# Mutating a minibinder against a Streptomyces GIY-YIG nuclease family protein

Target sequence: MRVQGRAREEVRAFLSEDGFREHRLYVLEIAGSHPHIKIGYSSDPWGRLTQHIGEMNRWYHTLIRAHVSEPLSDKHSGRQAEDRAHSFMRRLYPVAAPSSRETFMGTDFNAGTACVDVAVSLTKYPACA

Starting binder, 63 residues: MPKAKFYSNTLVIYEDGTSKVYKGIENAKMSKEEAEKFREILKEDYPGLEEKVEQFYELLVKQ

Predicted complex (target, then binder):
Amino acid sequence: MRVQGRAREEVRAFLSEDGFREHRLYVLEIAGSHPHIKIGYSSDPWGRLTQHIGEMNRWYHTLIRAHVSEPLSDKHSGRQAEDRAHSFMRRLYPVAAPSSRETFMGTDFNAGTACVDVAVSLTKYPACA
Amino acid sequence: MPKAKFYSNTLVIYEDGTSKVYKGIENAKMSKEEAEKFREILKEDYPGLEEKVEQFYELLVKQ
């Protein structure tokens, strides 16, 4: 019978099954007067994205893309991967590094996703057998 | 040796406020020049992981 009620439950389960409530890195592509990329870490990425969207609306900025990594096991791994991703970005684009650790101007979203995906992979799988 | 893969998801938010999630492999692609720079950074930072670094390069370079 009720498809709408089941669809809402399946969407919630999908979000939970995807692990978006688990330790992950994210990349945000932000448009507006000062376009920029944010690269961060959260134990609740969808909740964190909601906070960022609210903050962006107050400053007339718009989120146009978001990238979420595969899960990390704990906060330590999440922060380690975050530090690695930030370091990669600053070394690839040294002129684009603003005062904020997590905000990058003059770079594109794809560069952020590459740094994040590599950083997460190196953190989760530190050695080859 | 198994090849490395990225298991990440991308949300796209359109101008009308609708959105879509692209699940699975949305390859994070860089220009060849960027991927080469990244490869050199990784070689310097992870000198024992040359094979894995080459696998990352192959995943990242735009075709």

The binder's first strand pairs with the target strand spanning Ile64 to Val68, while its helices cover a hydrophobic patch around target Phe88, Leu92 and Val118. All structures and binding outcomes here are computational predictions, not measurements.

Each trial mutates the parent, the best design so far. Mutated residues are the binder's; their contact partners are the target's.

## Trial 1: Phe6 to Tyr, Leu11 to Phe, Phe38 to Tyr

Loop residue Phe6 touches Asp117 and Val118, Leu11 pairs with Ala66, and helical Phe38 fills the hydrophobic patch. Better binder, worse, or equivalent?

Result: Far worse, by prediction. Tyr6 leaves its site, while Phe11 adds packing. Tyr38 keeps its neighbors, but its hydroxyl may suit them poorly.

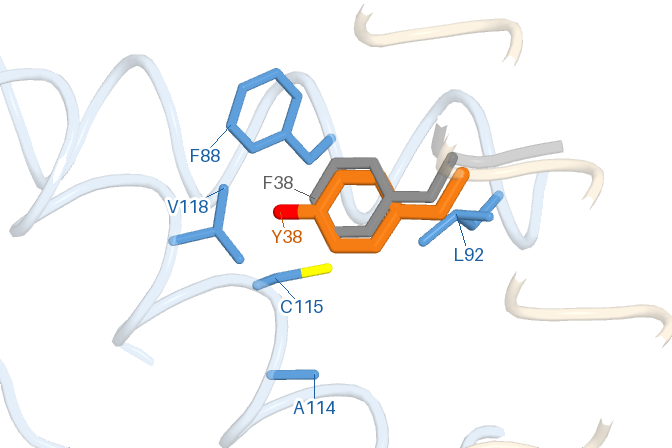
Phe38 to Tyr near target Phe88, Leu92 and Val118, with the old side chain gray, the new orange and the target blue. Dashes in these pictures mark polar contacts in a single prediction; the text counts only contacts that most of the models share.

## Trial 2: Ile13 to Thr, Lys23 to Tyr, Tyr46 to Gln

Strand residue Ile13 contacts Leu63 and Ile64, Lys23 has no steady partner, and loop residue Tyr46 touches Arg84 and Leu122. Does stronger binding follow?

Result: No, predicted binding weakens greatly. The complex cannot be modelled confidently, so contacts offer no explanation.

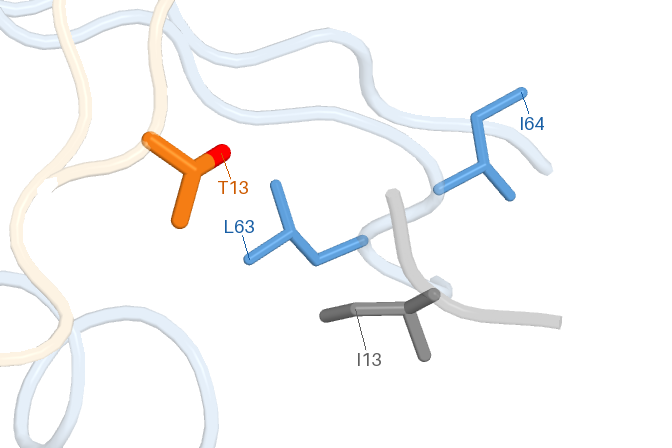
Ile13 to Thr, overlaid on the earlier pose, near target Leu63 and Ile64.

## Trial 3: Glu34 to Ile, Ile41 to Arg, Glu44 to Asp

In the first helix, Glu34 hydrogen-bonds to Tyr93, Ile41 meets Phe88, Arg91 and Leu92, and Glu44 salt-bridges Arg91. Is binding diminished?

Result: Yes, sharply in the model. Arg41 gains hydrogen bonds but loses Phe88, and Ile34 drops the Tyr93 bond. Asp44 loses the salt bridge, perhaps being too short.

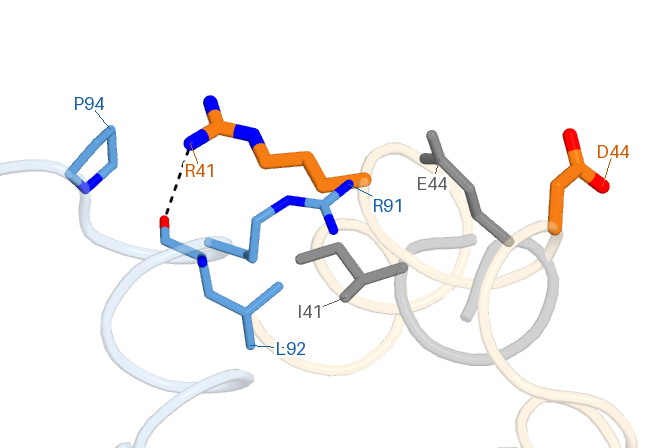
Ile41 to Arg and Glu44 to Asp near target Arg91 and Leu92, with the old binder overlaid on the new pose.

## Trial 4: Lys5 to Glu, Asn9 to Lys, Ile13 to Arg

Lys5 has no steady partner, strand residue Asn9 touches Phe20 and Val68, and Ile13 contacts Leu63 and Ile64. True or false: binding strengthens.

Result: True, predicted binding improves, and this becomes the parent. Arg13 salt-bridges Glu10 and hydrogen-bonds to Leu63's backbone, Lys9 bonds to Phe14's backbone, and Glu5 stays free. Both long side chains plausibly help by combining packing with polar tips.

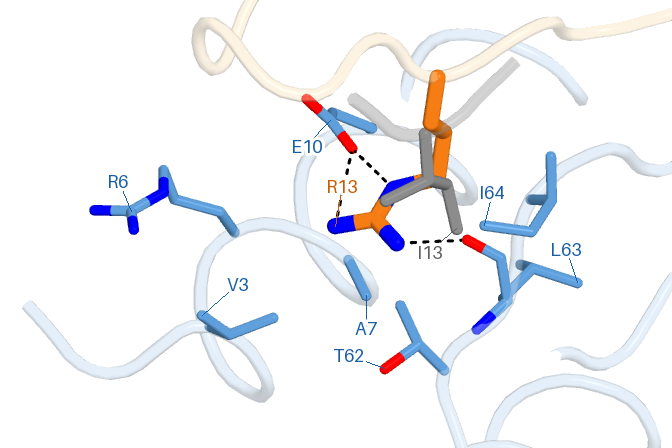
Ile13 to Arg near target Ala7, Glu10 and Leu63.

## Trial 5: Arg13 to Glu, Ala28 to Arg, Phe38 to Met

Arg13 pairs with Glu10, loop residue Ala28 touches Thr113, and Phe38 occupies the patch. What would you expect?

Result: Probably much weaker binding. Arg28 gains a salt bridge to Asp117, but Met38 loses Ala114, and Glu13 likely repels Glu10.

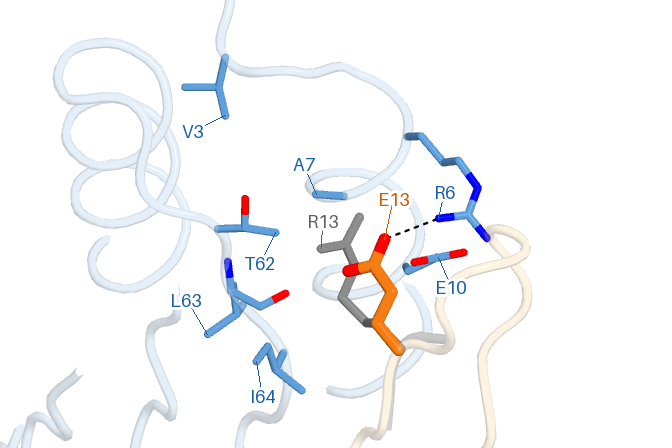
Arg13 to Glu near target Glu10 and Leu63.

## Trial 6: Lys9 to His, Leu49 to Phe, Phe56 to Leu

Lys9 bonds to Phe14's backbone, loop residue Leu49 touches Cys128, and second-helix Phe56 covers Val118, Ser121 and Leu122. Improvement or liability?

Result: A predicted liability. His9 bonds to Asp18 instead, and Phe49 shifts to Ala127. Leu56 retains only Leu122, suggesting lost hydrophobic coverage.

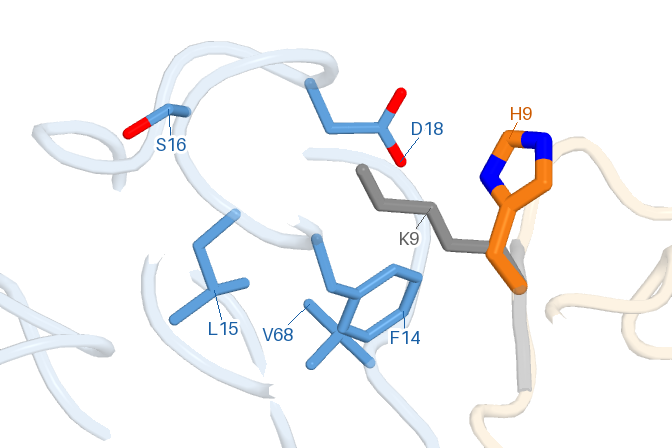
Lys9 to His near target Phe14 and Asp18.

## Trial 7: Ser8 to Ile, Thr10 to Asn, Glu34 to Tyr

Ser8, just before the strand, hydrogen-bonds to Asp117, Thr10 to His67, and Glu34 to Tyr93. Better, worse, or equivalent?

Result: Computed to be far worse. All three bonds disappear, and new packing by Ile8 and Tyr34 apparently cannot compensate.

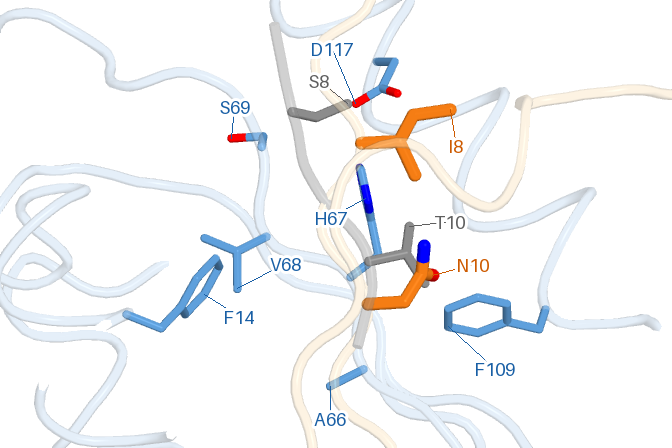
Ser8 to Ile and Thr10 to Asn near target His67 and Asp117.

## Trial 8: Phe6 to Val, Lys9 to Ser, Glu44 to Gly

Phe6 touches Asp117 and Val118, Lys9 bonds to Phe14, and Glu44 pairs with Arg91. Does this bring stronger binding?

Result: No, modelled binding falls steeply. Ser9 bonds to Asp18, while Val6 and Gly44 lose steady contact. Glycine may also loosen the helix.

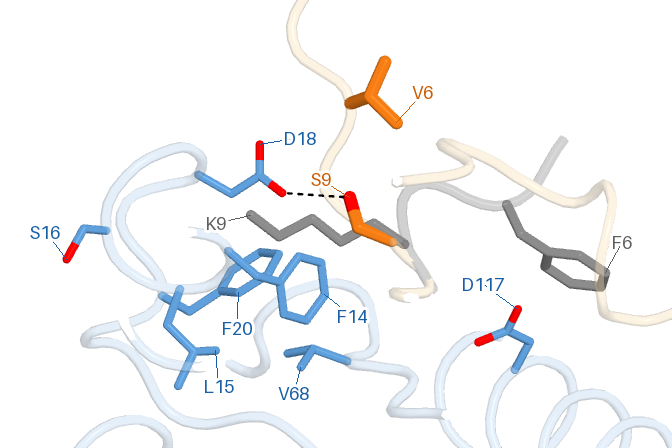
Lys9 to Ser and Phe6 to Val near target Phe14, Asp18 and Asp117.

## Trial 9: Phe6 to Tyr, Arg13 to Phe, Gly24 to Thr

Phe6 rests on Asp117 and Val118, Arg13 pairs with Glu10, and loop residue Gly24 grazes His67. Is binding diminished?

Result: Yes, by prediction. Tyr6 again leaves its site, and Thr24 has no steady partner. Phe13 packs but cannot form a salt bridge, a likely cost.

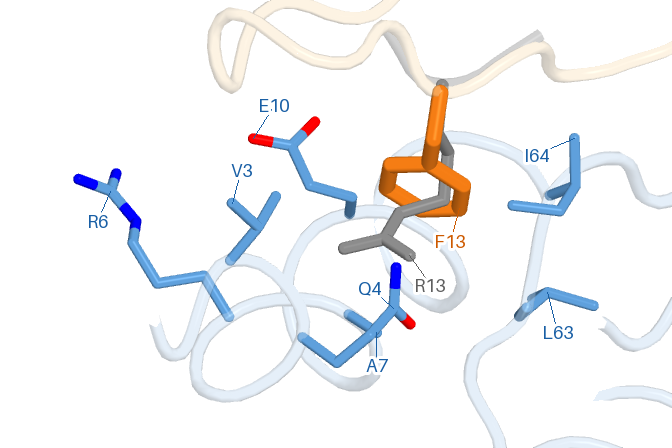
Arg13 to Phe near target Ala7, Glu10 and Leu63.

## Trial 10: Arg13 to Ile, Asn27 to Gly, Lys29 to Glu

Arg13 pairs with Glu10; in the loop, Asn27 hydrogen-bonds to Arg65 and Lys29's backbone to Asn110. True or false: binding strengthens.

Result: False; predicted binding weakens. Glu29 keeps its backbone bond, but Ile13 loses the salt bridge and Gly27 the Arg65 bond. Either loss could matter.

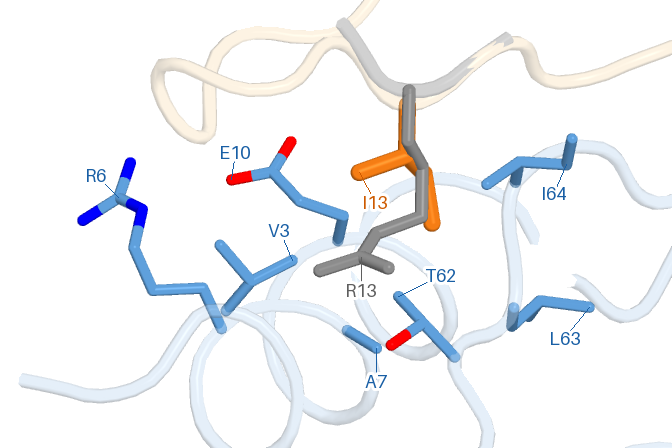
Arg13 to Ile near target Ala7, Glu10 and Leu63.

## Trial 11: Thr10 to Tyr, Leu11 to Trp, Leu42 to Tyr

Thr10 bonds to His67, Leu11 touches Glu10, Val11 and Phe14, and helical Leu42 meets Phe88 and Val118. What happens to binding?

Result: It probably weakens greatly. Tyr42 keeps its neighbors and Trp11 touches more, but Tyr10 loses the hydrogen bond. The extra bulk may crowd the paired strands.

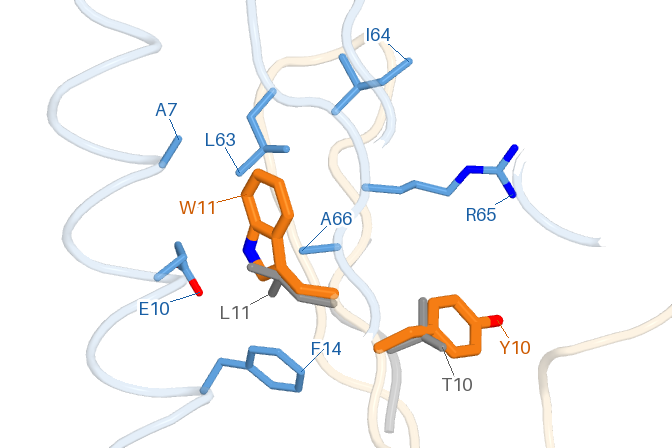
Leu11 to Trp and Thr10 to Tyr near target Phe14, Arg65 and Ala66.

## Trial 12: Phe6 to His, Leu11 to Gln, Ile25 to Val

Phe6 covers Asp117 and Val118, Leu11 meets Val11 and Phe14, and loop residue Ile25 brushes Asp117. Help or hindrance?

Result: A large predicted hindrance. Val25 settles against Asp117, but His6 leaves its site and Gln11 loses Glu10 and Val11. Both positions may prefer nonpolar side chains.

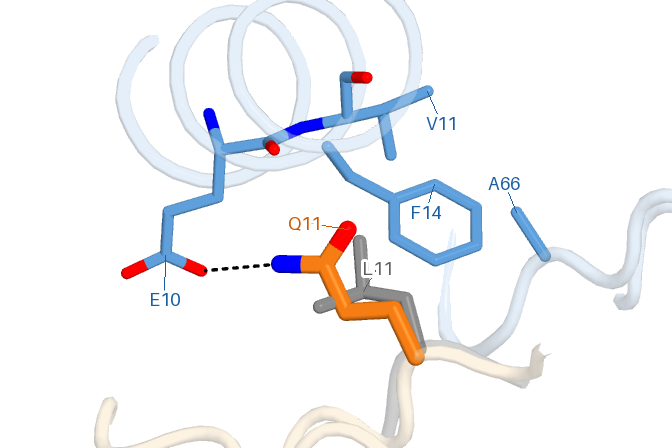
Leu11 to Gln near target Val11 and Phe14.

## Trial 13: Ala28 to Ser, Glu33 to Lys, Lys52 to Ile

Ala28 touches Thr113, helical Glu33 has no steady partner, and second-helix Lys52 grazes Ser121. Better, worse, or equivalent?

Result: Better, by prediction, making this the parent. Ser28 hydrogen-bonds to Thr113 and touches Phe109 and Asn110, while Lys33 stays free. Ile52 packs against Tyr125, as do binder Met1 and Pro2. The small hydroxyl and the nonpolar packing may both contribute.

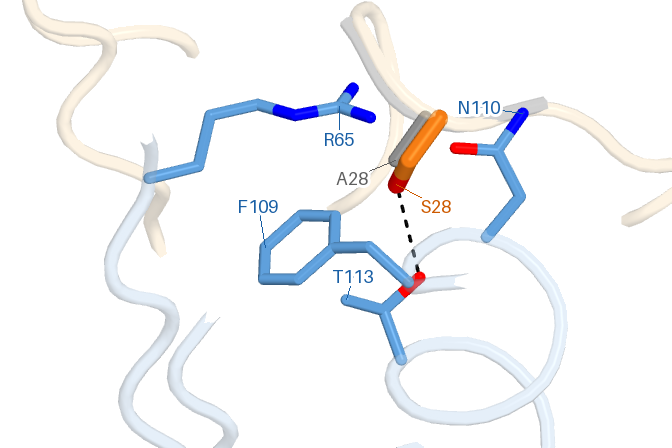
Ala28 to Ser near target Phe109, Asn110 and Thr113.

## Trial 14: Glu5 to Tyr, Val12 to Lys, Arg13 to Tyr

Glu5 brushes Ser121, strand residue Val12 lies against Arg65, and Arg13 pairs with Glu10. Does stronger binding result?

Result: No, computed binding drops sharply. Tyr5 only grazes Glu70, Tyr13 loses the salt bridge, and Lys12 puts a possibly unwelcome positive charge beside Arg65.

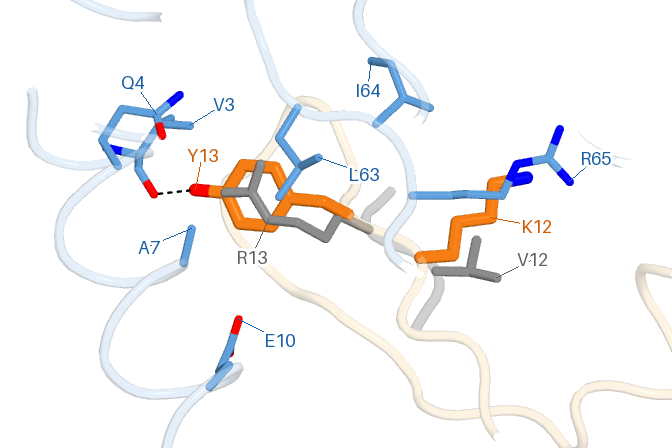
Arg13 to Tyr and Val12 to Lys near target Glu10 and Arg65.

## Trial 15: Pro2 to Leu, Ser8 to Glu, Lys37 to Met

Pro2 contacts Tyr125, Ser8 hydrogen-bonds to His67 and Asp117, and helical Lys37 bonds to Leu92's backbone. Is binding diminished?

Result: Yes, greatly in the model. All three positions lose hydrogen bonds, and Glu8 probably repels Asp117.

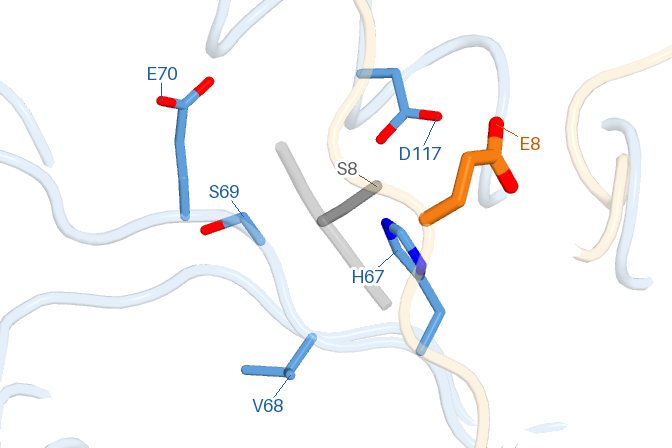
Ser8 to Glu near target His67 and Asp117.

## Trial 16: Glu5 to Thr, Lys9 to Ala, Thr10 to Glu

Glu5 brushes Ser121, Lys9 bonds to Phe14's backbone, and Thr10 contacts His67 and Phe109. True or false: binding strengthens.

Result: False; it is predicted to weaken. Thr5 gains bonds to Ser121 and Lys124, but Ala9 loses the Phe14 bond and Glu10 of the binder loses Phe109. Those losses may outweigh the gains.

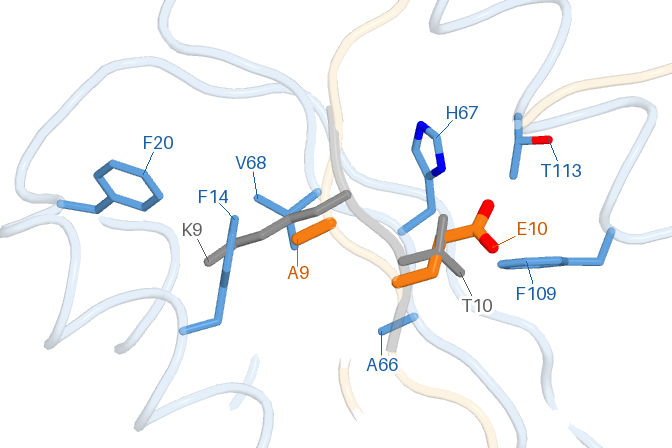
Lys9 to Ala and Thr10 to Glu near target Phe14, His67 and Phe109.

## Trial 17: Lys9 to Arg, Arg13 to His, Leu42 to Pro

Lys9 bonds to Phe14, Arg13 pairs with Glu10, and Leu42 meets Phe88 and Val118. What do you expect?

Result: Probably much weaker binding. Arg9 gains a salt bridge to Glu17, but His13 loses the one to Glu10. Pro42 abandons Phe88 and Val118 and likely distorts the helix.

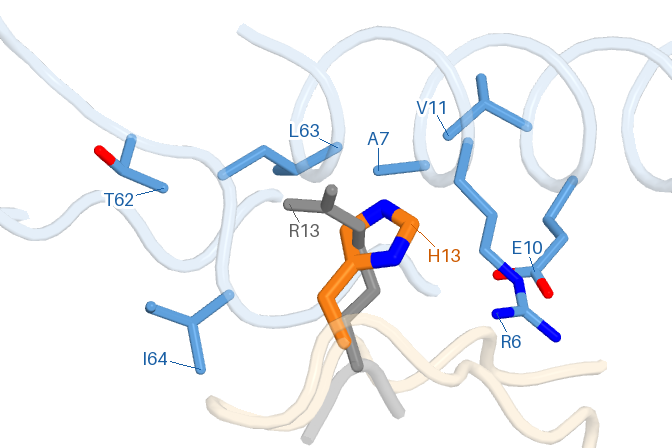
Arg13 to His near target Ala7, Glu10 and Leu63.

## What this target wants

The best design comes from trial 13 and carries Glu5, Lys9, Arg13, Ser28, Lys33 and Ile52. It is predicted to bind far better than the start, with a confidently modelled interface.

Final sequence: MPKAEFYSKTLVRYEDGTSKVYKGIENSKMSKKEAEKFREILKEDYPGLEEIVEQFYELLVKQ

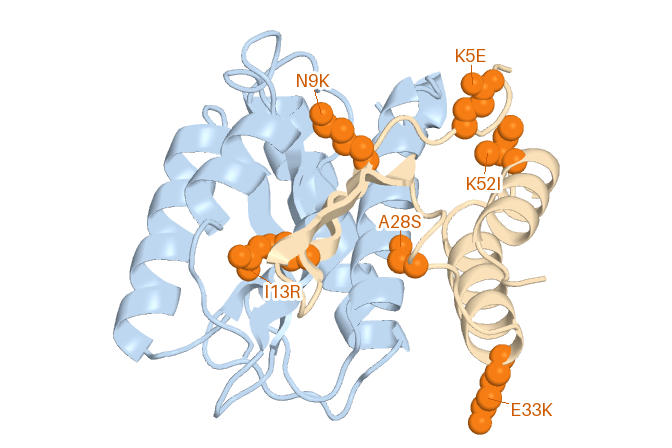
The final complex, target pale blue and binder pale orange, with side chains that differ from the start as orange spheres.

Mutations always come in threes here, so individual roles remain inferences. Along the binder's pairing strand, the predictions favor Lys9 reaching target Phe14, nonpolar Leu11, and positive Arg13 facing target Glu10. They favor small hydroxyl side chains at binder positions 8, 10 and 28, bonding to target Asp117, His67 and Thr113 respectively.

Binder Phe6, Phe38, Ile41, Leu42 and Phe56 supply hydrophobic cover around target Phe88 and Val118, and Ile52 extends it to target Tyr125. Binder Glu44 and Asp45 complement target Arg91.

The predictions argue against acids facing target Glu10 or Asp117, extra bulk at binder positions 10 and 11, smaller or more polar replacements for the hydrophobic anchors, and proline or glycine in the first helix.